A nanobody against the C-terminal domain of human eIF4A-I

An aspartate on a helix marks this site on the helicase C-terminal domain of human eukaryotic initiation factor 4A-I. Other acidic residues flank it, and the domain's C-terminal stretch runs alongside. All structures and outcomes here were computed, so statements about binding describe how good an interface looked in prediction and were never checked at the bench.

Target sequence: GIRQFYINVEREEWKLDTLCDLYETLTITQAVIFINTRRKVDWLTEKMHARDFTVSAMHGDMDQKERDVIMREFRSGSSRVLITTDLLARGIDVQQVSLVINYDLPTNRENYIHRIGRGGRFGRKGVAINMVTEEDKRTLRDIETFYNTSIEEMPLNVADLI

Starting nanobody: EVQLVESGGGVVQPGGSLRLSCAASGFTLREYAMHWVRQAPGKGPEWVSSILRYSGLTLYADSVKGRFTISRDNSKNTLYLQMNSLRPEDTALYYCARTPRFYAGPEELLSSIDYSSQGTLVTVSS

Computed backbone of the complex, before any changes:
């Protein structure tokens, strides 16, 4: 199945820096980054663009033409990183998404499997990485218990698993 | 102009501790991902530890996790490796190294080093 990891970022304000540090990992193939709110998608996208990182975003305030362009670029492989919410991820029937990042842990634990299933083909390959703060540790353990699974600390060789 | 100069190597008994230092000049240490790499006699380089540029997140090889600690002091432009509970298999020439960004794979990381120090010998023997 999907190999599941976490990164202990300790505090929310450190998540952006951590994601930027991982950018080369995100672009090995393609990555989807889940965030819980539309406003936070816009915020993260703006911050990453300001640091000259190439990312695309899918959120509910876009018109359909804009969403169609973003989806076409992602499906073709010309866009490597897509930031989205749970709702808008429904249109991502990605051919080659092997890496899922939970920038935010899902507020509804039942959404977790919907997110990480998009990172694997046939349930055999794929990586999910969860960015967790100290406040998120209980939620992370609840997810492990609910799905009877293991979420381990991210290893350096995570690129070999993608 | 860019230089990395390490110090702190030596001979120590198993279970002992050493602290390696790596002084950087010609660049600001915090602007790069920084790493410790070791090379045991007759073997190729092995990644040991990293500290990431933006977040300061630290990463360790499984063989040293829990025993070694990487850190940096930006005011002194110096990288450190605290090595505790040393074992004979830790015997190696230790280098500090710089990459422009973090690469999540040992081969990719090692091939992306743009500057490294000459190395300091650590010998762990009974």
């Amino acid at each position: 199945g999907i190999r599941q990891f976490y990164i202990n970022v300790e505090r929310e304000e450190w998540k952006l820096d951590t994601l930027c540090d991982l950018y080369e990992t995100l672009t090995i193939t393609q990555a989807v980054i889940f965030i819980n709110t539309r406003r936070k998608v816009d915020w993260l996208t703006e911050k990453m663009h300001a640091r000259d990182f190439t990312v695309s975003a899918m959120h509910g305030d876009m018109d359909q033409k804009e969403r169609d362009v973003i989806m076409r670029e992602f499906r073709s492989g010309s866009s490597r990183v897509l930031i989205t919410t749970d709702l808008l991820a429904r249109g991502i029937d990605v051919q080659q998404v092997s890496l899922v990042i939970n920038y935010d842990l899902p507020t509804n634990r039942e959404n977790y499997i919907h997110r990480i299933g998009r990172g694997g083909r046939f349930g055999r390959k794929g990586v999910a990485i969860n960015m967790v703060t100290e406040e998120d540790k209980r939620t992370l353990r609840d997810i492990e218990t609910f799905y009877n699974t293991s979420i381990e600390e991210m290893p350096l060789n995570v690129a070999d698993l993608i | 102009e860019v230089q990395l100069v390490e110090s702190g190597g030596g001979v120590v008994q198993p279970g002992g501790s050493l602290r390696l230092s790596c002084a950087a000049s010609g660049f600001t240490l915090r602007e790069y991902a920084m790493h410790w790499v070791r090379q045991a006699p007759g073997k190729g380089p092995e990644w040991v530890s990293s500290i990431l540029r933006y977040s300061g997140l630290t990463l360790y090889a499984d063989s040293v996790k829990g025993r070694f600690t990487i850190s940096r002091d930006n005011s002194k432009n110096t990288l450190y490796l605290q090595m505790n509970s040393l074992r004979p298999e830790d015997t190696a020439l230790y280098y500090c190294a710089r990459t422009p960004r973090f690469y999540a794979g040992p081969e990719e990381l090692l091939s992306s080093i743009d500057y490294s120090s000459q190395g300091t010998l650590v010998t762990v023997s009974s």

Numbering is sequential along each chain, with no antibody scheme. The aspartate was target Asp21, contacted by binder residues 52 to 55 in CDR2, while CDR3 lay across target Glu24, Thr25, Leu156, Asn157 and Ala159. Each design made one swap in the reference, the best nanobody so far, which was initially the starting one.

The first design changed binder phenylalanine 102 to glycine, removing a ring that rested on target Leu156. It scored below the reference. The nanobody could not be placed reliably, so lost packing and a looser loop were only possible explanations.

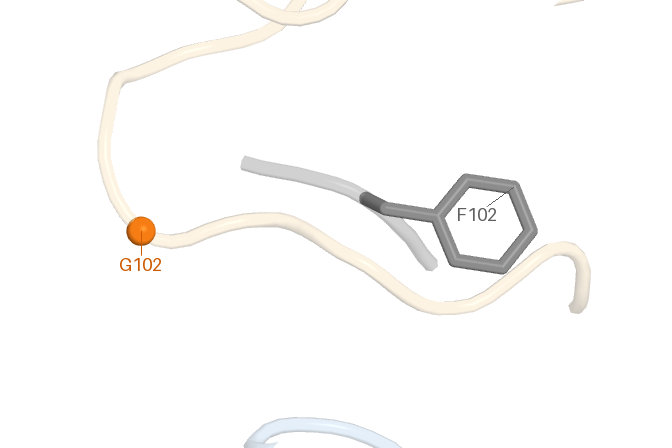
Phenylalanine 102 to glycine, with the old binder overlaid on the new pose, the old side chain gray and the new residue orange; target residues, blue in close-ups, are too distant to appear here. Throughout, dashed lines are the polar contacts of just the one model drawn; the text goes by what most predictions agree on, which may be fewer bonds.

Swapping binder glycine 105 to tryptophan enlarged a residue that only grazed target Leu156. The predicted effect was negative. No dependable pose emerged, and the loop may have lacked room for the ring.

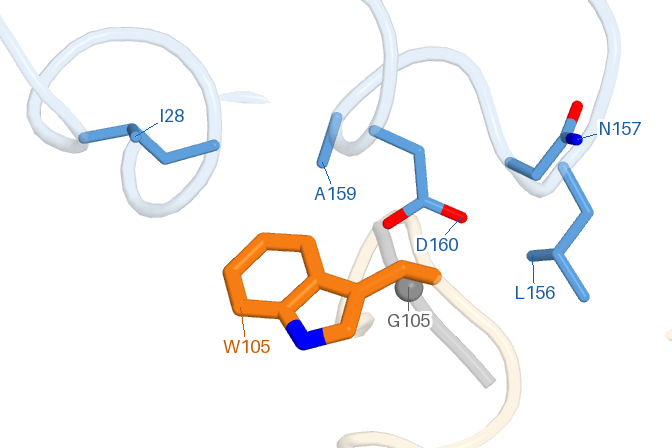
Glycine 105 to tryptophan, with target Ile28, Leu156, Asn157, Ala159 and Asp160.

Changing binder phenylalanine 102 to tyrosine added a hydroxyl to the ring against target Leu156. This was predicted to diminish binding. The placement was uncertain, but an aromatic ring alone was apparently not enough.

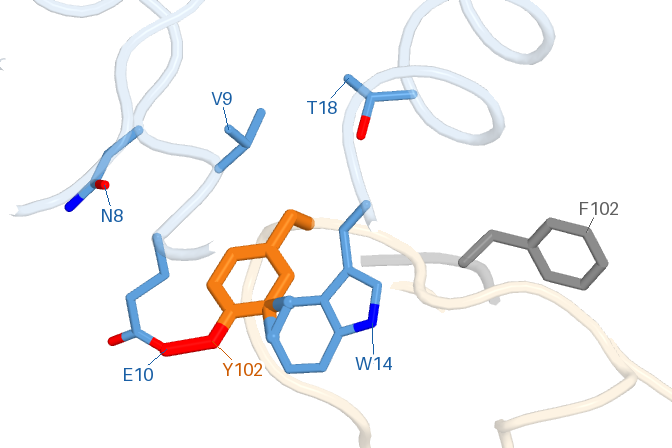
Phenylalanine 102 to tyrosine, old binder overlaid on the new pose, with target Asn8, Val9, Glu10, Trp14 and Thr18.

Next came binder serine 55 to threonine. The serine touched target Asp17 and Thr18 and hydrogen-bonded to Asp21 through both backbone and side chain. The design scored below the reference and gave no trustworthy pose. Threonine keeps the hydroxyl, so its extra methyl may have crowded this polar contact.

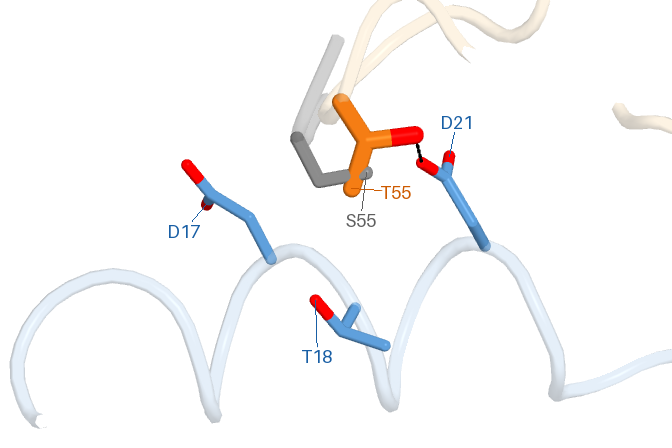
Serine 55 to threonine, with target Asp17, Thr18 and Asp21.

Swapping binder arginine 101 to phenylalanine replaced a residue that lay against target Glu24 and formed a salt bridge with it. The swap was predicted to be tolerated, scoring about level, and was not kept. The ring still met Glu24. Binder Tyr103 gained contacts with target Ile28 and Ala159, and the binder Ala104 backbone bonded to target Thr25, while binder Leu57 left target Ile7. Either the salt bridge mattered little or these gains offset its loss.

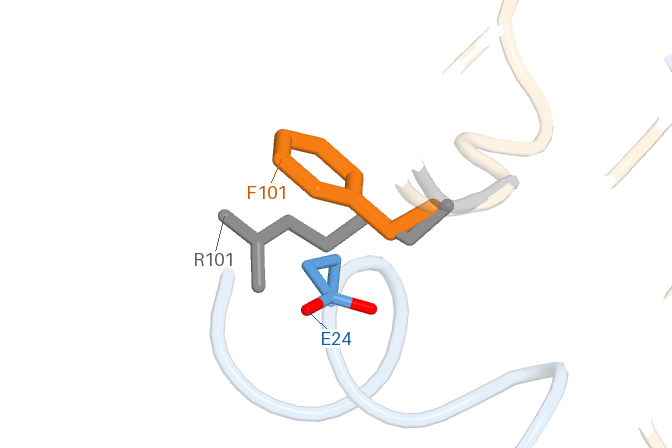
Arginine 101 to phenylalanine, with target Glu24.

Changing binder phenylalanine 102 to arginine put a charge where the ring met target Leu156. It was predicted to be damaging. Again there was no reliable pose to read, though all three replacements suggested that this loop preferred a large, wholly nonpolar side chain here.

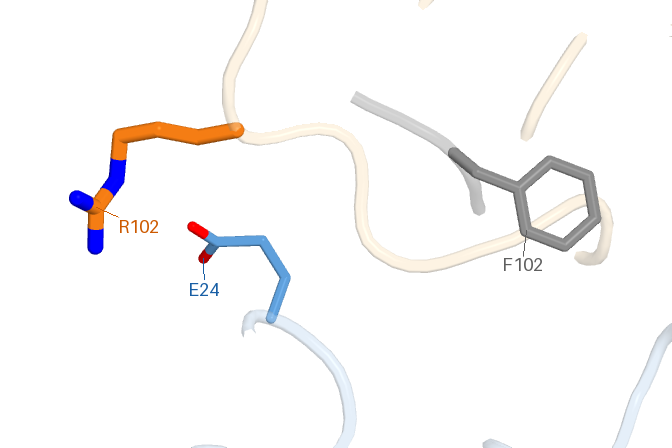
Phenylalanine 102 to arginine, old binder overlaid on the new pose, with target Glu24.

Another design took binder leucine 52 to asparagine, where the leucine leaned on target Asp21. It scored far below the reference, with no settled placement. A polar group might seem a natural neighbor for an aspartate, but the leucine may have supported CDR2 or shielded its hydrogen bonds from water.

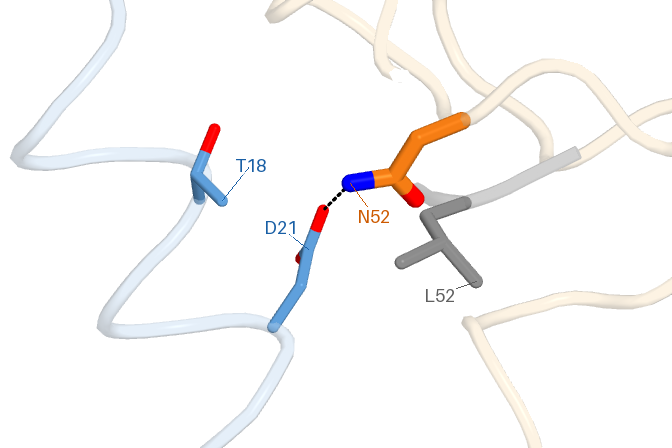
Leucine 52 to asparagine, with target Thr18 and Asp21.

Swapping binder alanine 104 to tryptophan enlarged a residue touching target Thr25 and Ala159. This was predicted to boost binding, and the design became the reference. The tryptophan lay against target Leu22, Met154, Leu156 and Val158 and hydrogen-bonded to the Asp21 backbone, while its own backbone paired with that of Ala159. It probably filled a hydrophobic pocket between the helix and the C-terminal stretch that alanine could not reach. Binder Glu108 now sat near target Asp160.

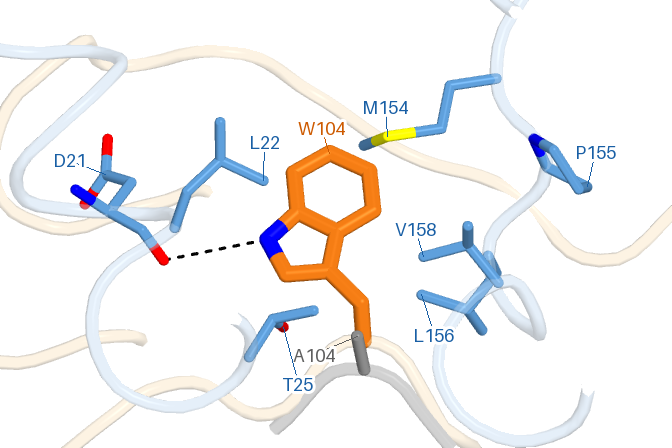
Alanine 104 to tryptophan, with target Asp21, Leu22, Thr25, Met154, Leu156 and Val158.

Changing binder glutamate 108 to lysine reversed that charge beside target Asp160. The predicted effect was positive, and Lys108 joined Trp104 in the reference. The lysine merely brushed target Ile28 and made no salt bridge, so relief of repulsion was the likelier benefit. The binder's Trp104 backbone also gained a bond to target Thr25, while its Phe102 left target Leu156.

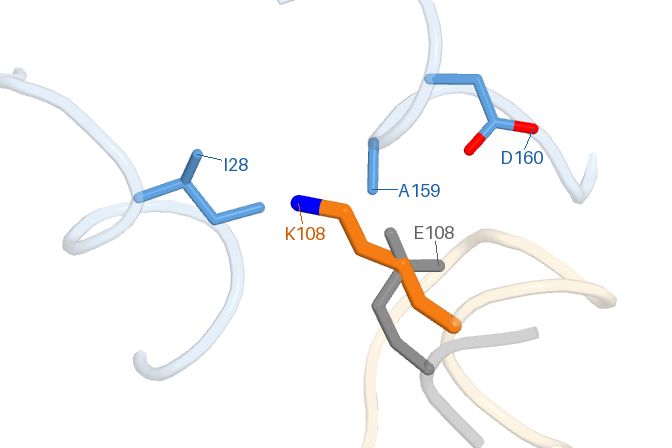
Glutamate 108 to lysine, with target Ile28, Ala159 and Asp160.

The next swap was binder glycine 105 to glutamine. By now the glycine shared a backbone hydrogen bond with target Leu156. The design scored below the reference. Glutamine kept that bond, touched target Ala159 and hydrogen-bonded to Asp160, and binder Phe102 returned to target Leu156. However, binder Tyr103 lost target Glu24, and binder Trp104 lost its bond to target Thr25. The new contacts seemingly came at the neighbors' expense.

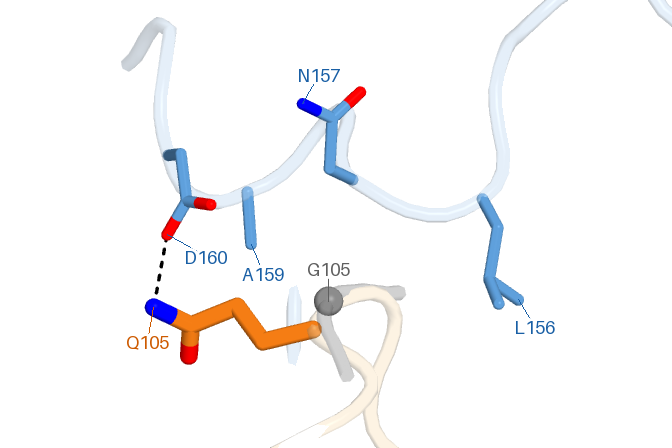
Glycine 105 to glutamine, with target Leu156, Asn157, Ala159 and Asp160.

Swapping binder glycine 105 to asparagine put a shorter amide at the same backbone contact with target Leu156. It was predicted to diminish binding. Asparagine kept the backbone bond and added one to target Asp160, and other gains included a salt bridge from binder Lys65 to target Glu153. Yet the same contacts with target Glu24 and Thr25 disappeared, suggesting that glycine allowed a loop shape that side chains disturbed.

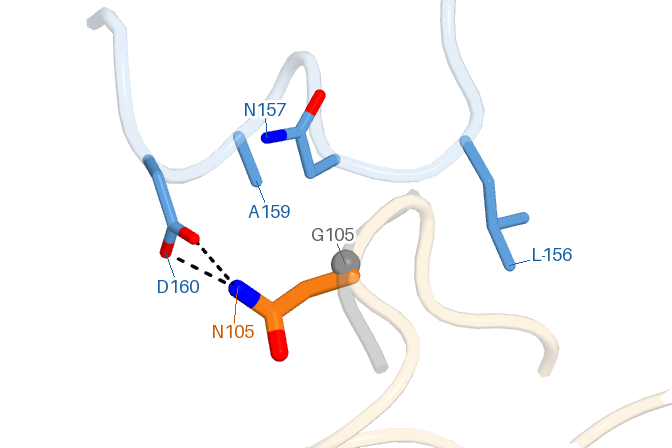
Glycine 105 to asparagine, with target Leu156, Asn157, Ala159 and Asp160.

Changing binder leucine 57 to arginine altered a residue that had originally touched target Ile7 but had no consistent partner in the reference. The design scored far above the reference and replaced it. Arginine lay along target Ile7 and hydrogen-bonded to the backbone of Asn8. Its long stem and polar tip probably anchored CDR2 to the target's strand, with no salt bridge involved.

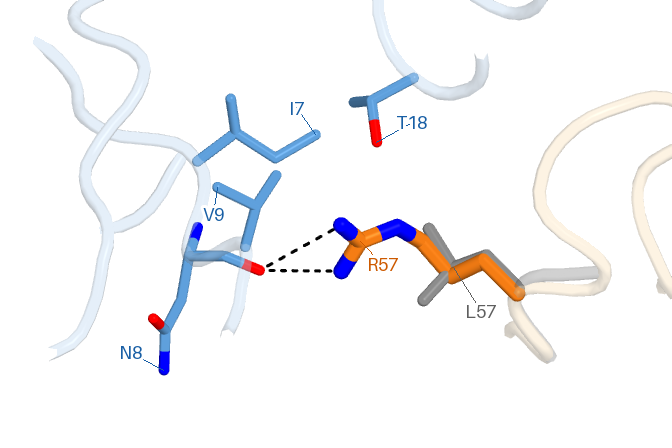
Leucine 57 to arginine, with target Ile7, Asn8, Val9 and Thr18.

With Arg57 in the binder, glycine 105 to glutamine came up again, the glycine still bonded to the backbone of target Leu156. The predicted effect was strongly negative. The nanobody adopted a different pose, with the glutamine bonding to target Asp17 and the backbone of Glu13. This fitted the idea that the original arrangement favored glycine, though the contacts did not explain the larger penalty.

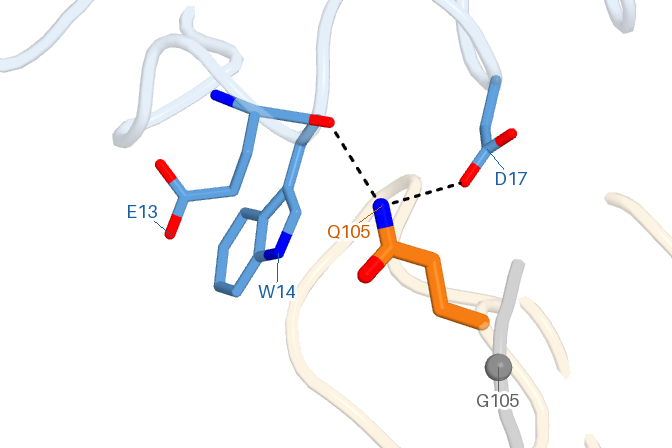
Glycine 105 to glutamine, old binder overlaid on the new pose, with target Glu13, Trp14 and Asp17.

Swapping binder lysine 108 to aspartate replaced a side chain that now rested on target Ile28. This was predicted to be damaging. The aspartate sat near target Asp160, and among other shifts binder Tyr103 lost target Ile28 and binder Tyr54 lost target Arg51. As with the original glutamate, repulsion between acids was the likely cost.

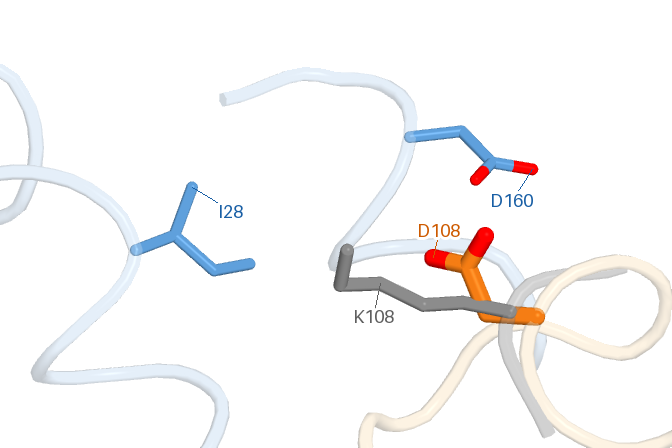
Lysine 108 to aspartate, with target Ile28 and Asp160.

A further design took binder proline 106 to valine, where the proline lay against target Asn157. It scored below the reference. Valine touched target Leu156 and bonded through its backbone to Asn157. Despite some gains elsewhere, binder Gly105 and Leu59 lost their hold on target Leu156, and binder Lys108 left target Ile28. Proline's rigidity may have kept the loop in register.

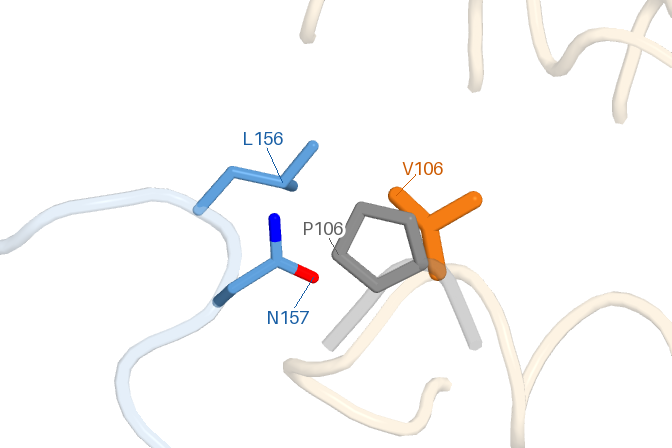
Proline 106 to valine, with target Leu156 and Asn157.

Changing binder tryptophan 104 to glutamate replaced a ring surrounded by target Ile7, Leu22, Met154, Leu156 and Val158. The swap was predicted to diminish binding sharply. Glutamate instead contacted target Thr25, Asn157 and Ala159, and binder Arg57 lost both its contacts with the target strand. A new salt bridge from binder Lys108 to target Asp160 apparently could not make up for these losses and the vacated pocket.

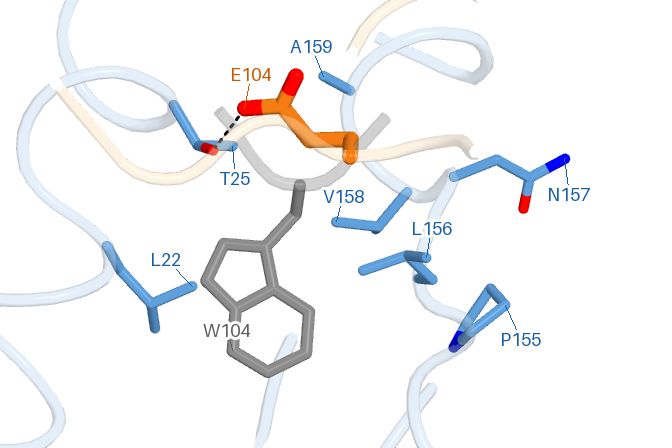
Tryptophan 104 to glutamate, with target Leu22, Thr25 and Pro155 through Ala159.

The best design overall carried alanine 104 to tryptophan, glutamate 108 to lysine and leucine 57 to arginine. It scored far above the starting nanobody, and its interface was predicted with confidence.

Final nanobody: EVQLVESGGGVVQPGGSLRLSCAASGFTLREYAMHWVRQAPGKGPEWVSSILRYSGRTLYADSVKGRFTISRDNSKNTLYLQMNSLRPEDTALYYCARTPRFYWGPEKLLSSIDYSSQGTLVTVSS

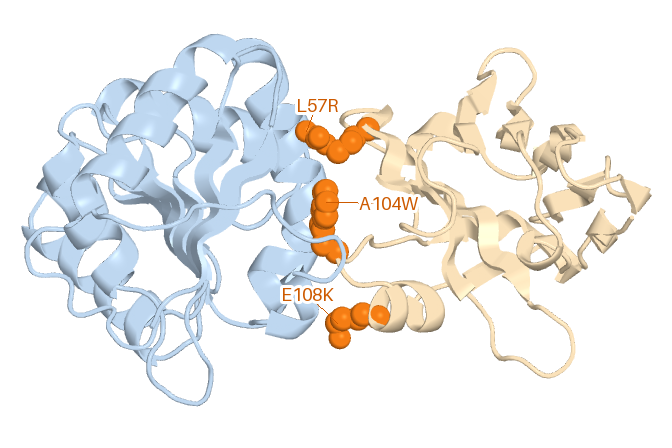
The whole final complex, with the target pale blue, the binder pale orange and the side chains that differ from the start as orange spheres.

For this target, the predictions favored a binder with three anchors. The first was a large hydrophobic ring at position 104, reaching target Leu22, Met154, Leu156 and Val158. The second was a long hydrogen-bond donor at 57, meeting the target strand at Ile7 and Asn8. The third was the CDR2 cluster around target Asp21, with nonpolar Leu52, small polar Ser55 and the broadly contacting Tyr54, which was never varied.

In the binder's CDR3, they favored glycine at 105, proline at 106, lysine over an acid at 108 and, at least in the starting loop, phenylalanine at 102, while 101 accepted either arginine or phenylalanine. They argued against an acid at 104 or 108, an amide at 52, branching at 55 and added bulk at 105, even where a swap brought a new hydrogen bond or salt bridge.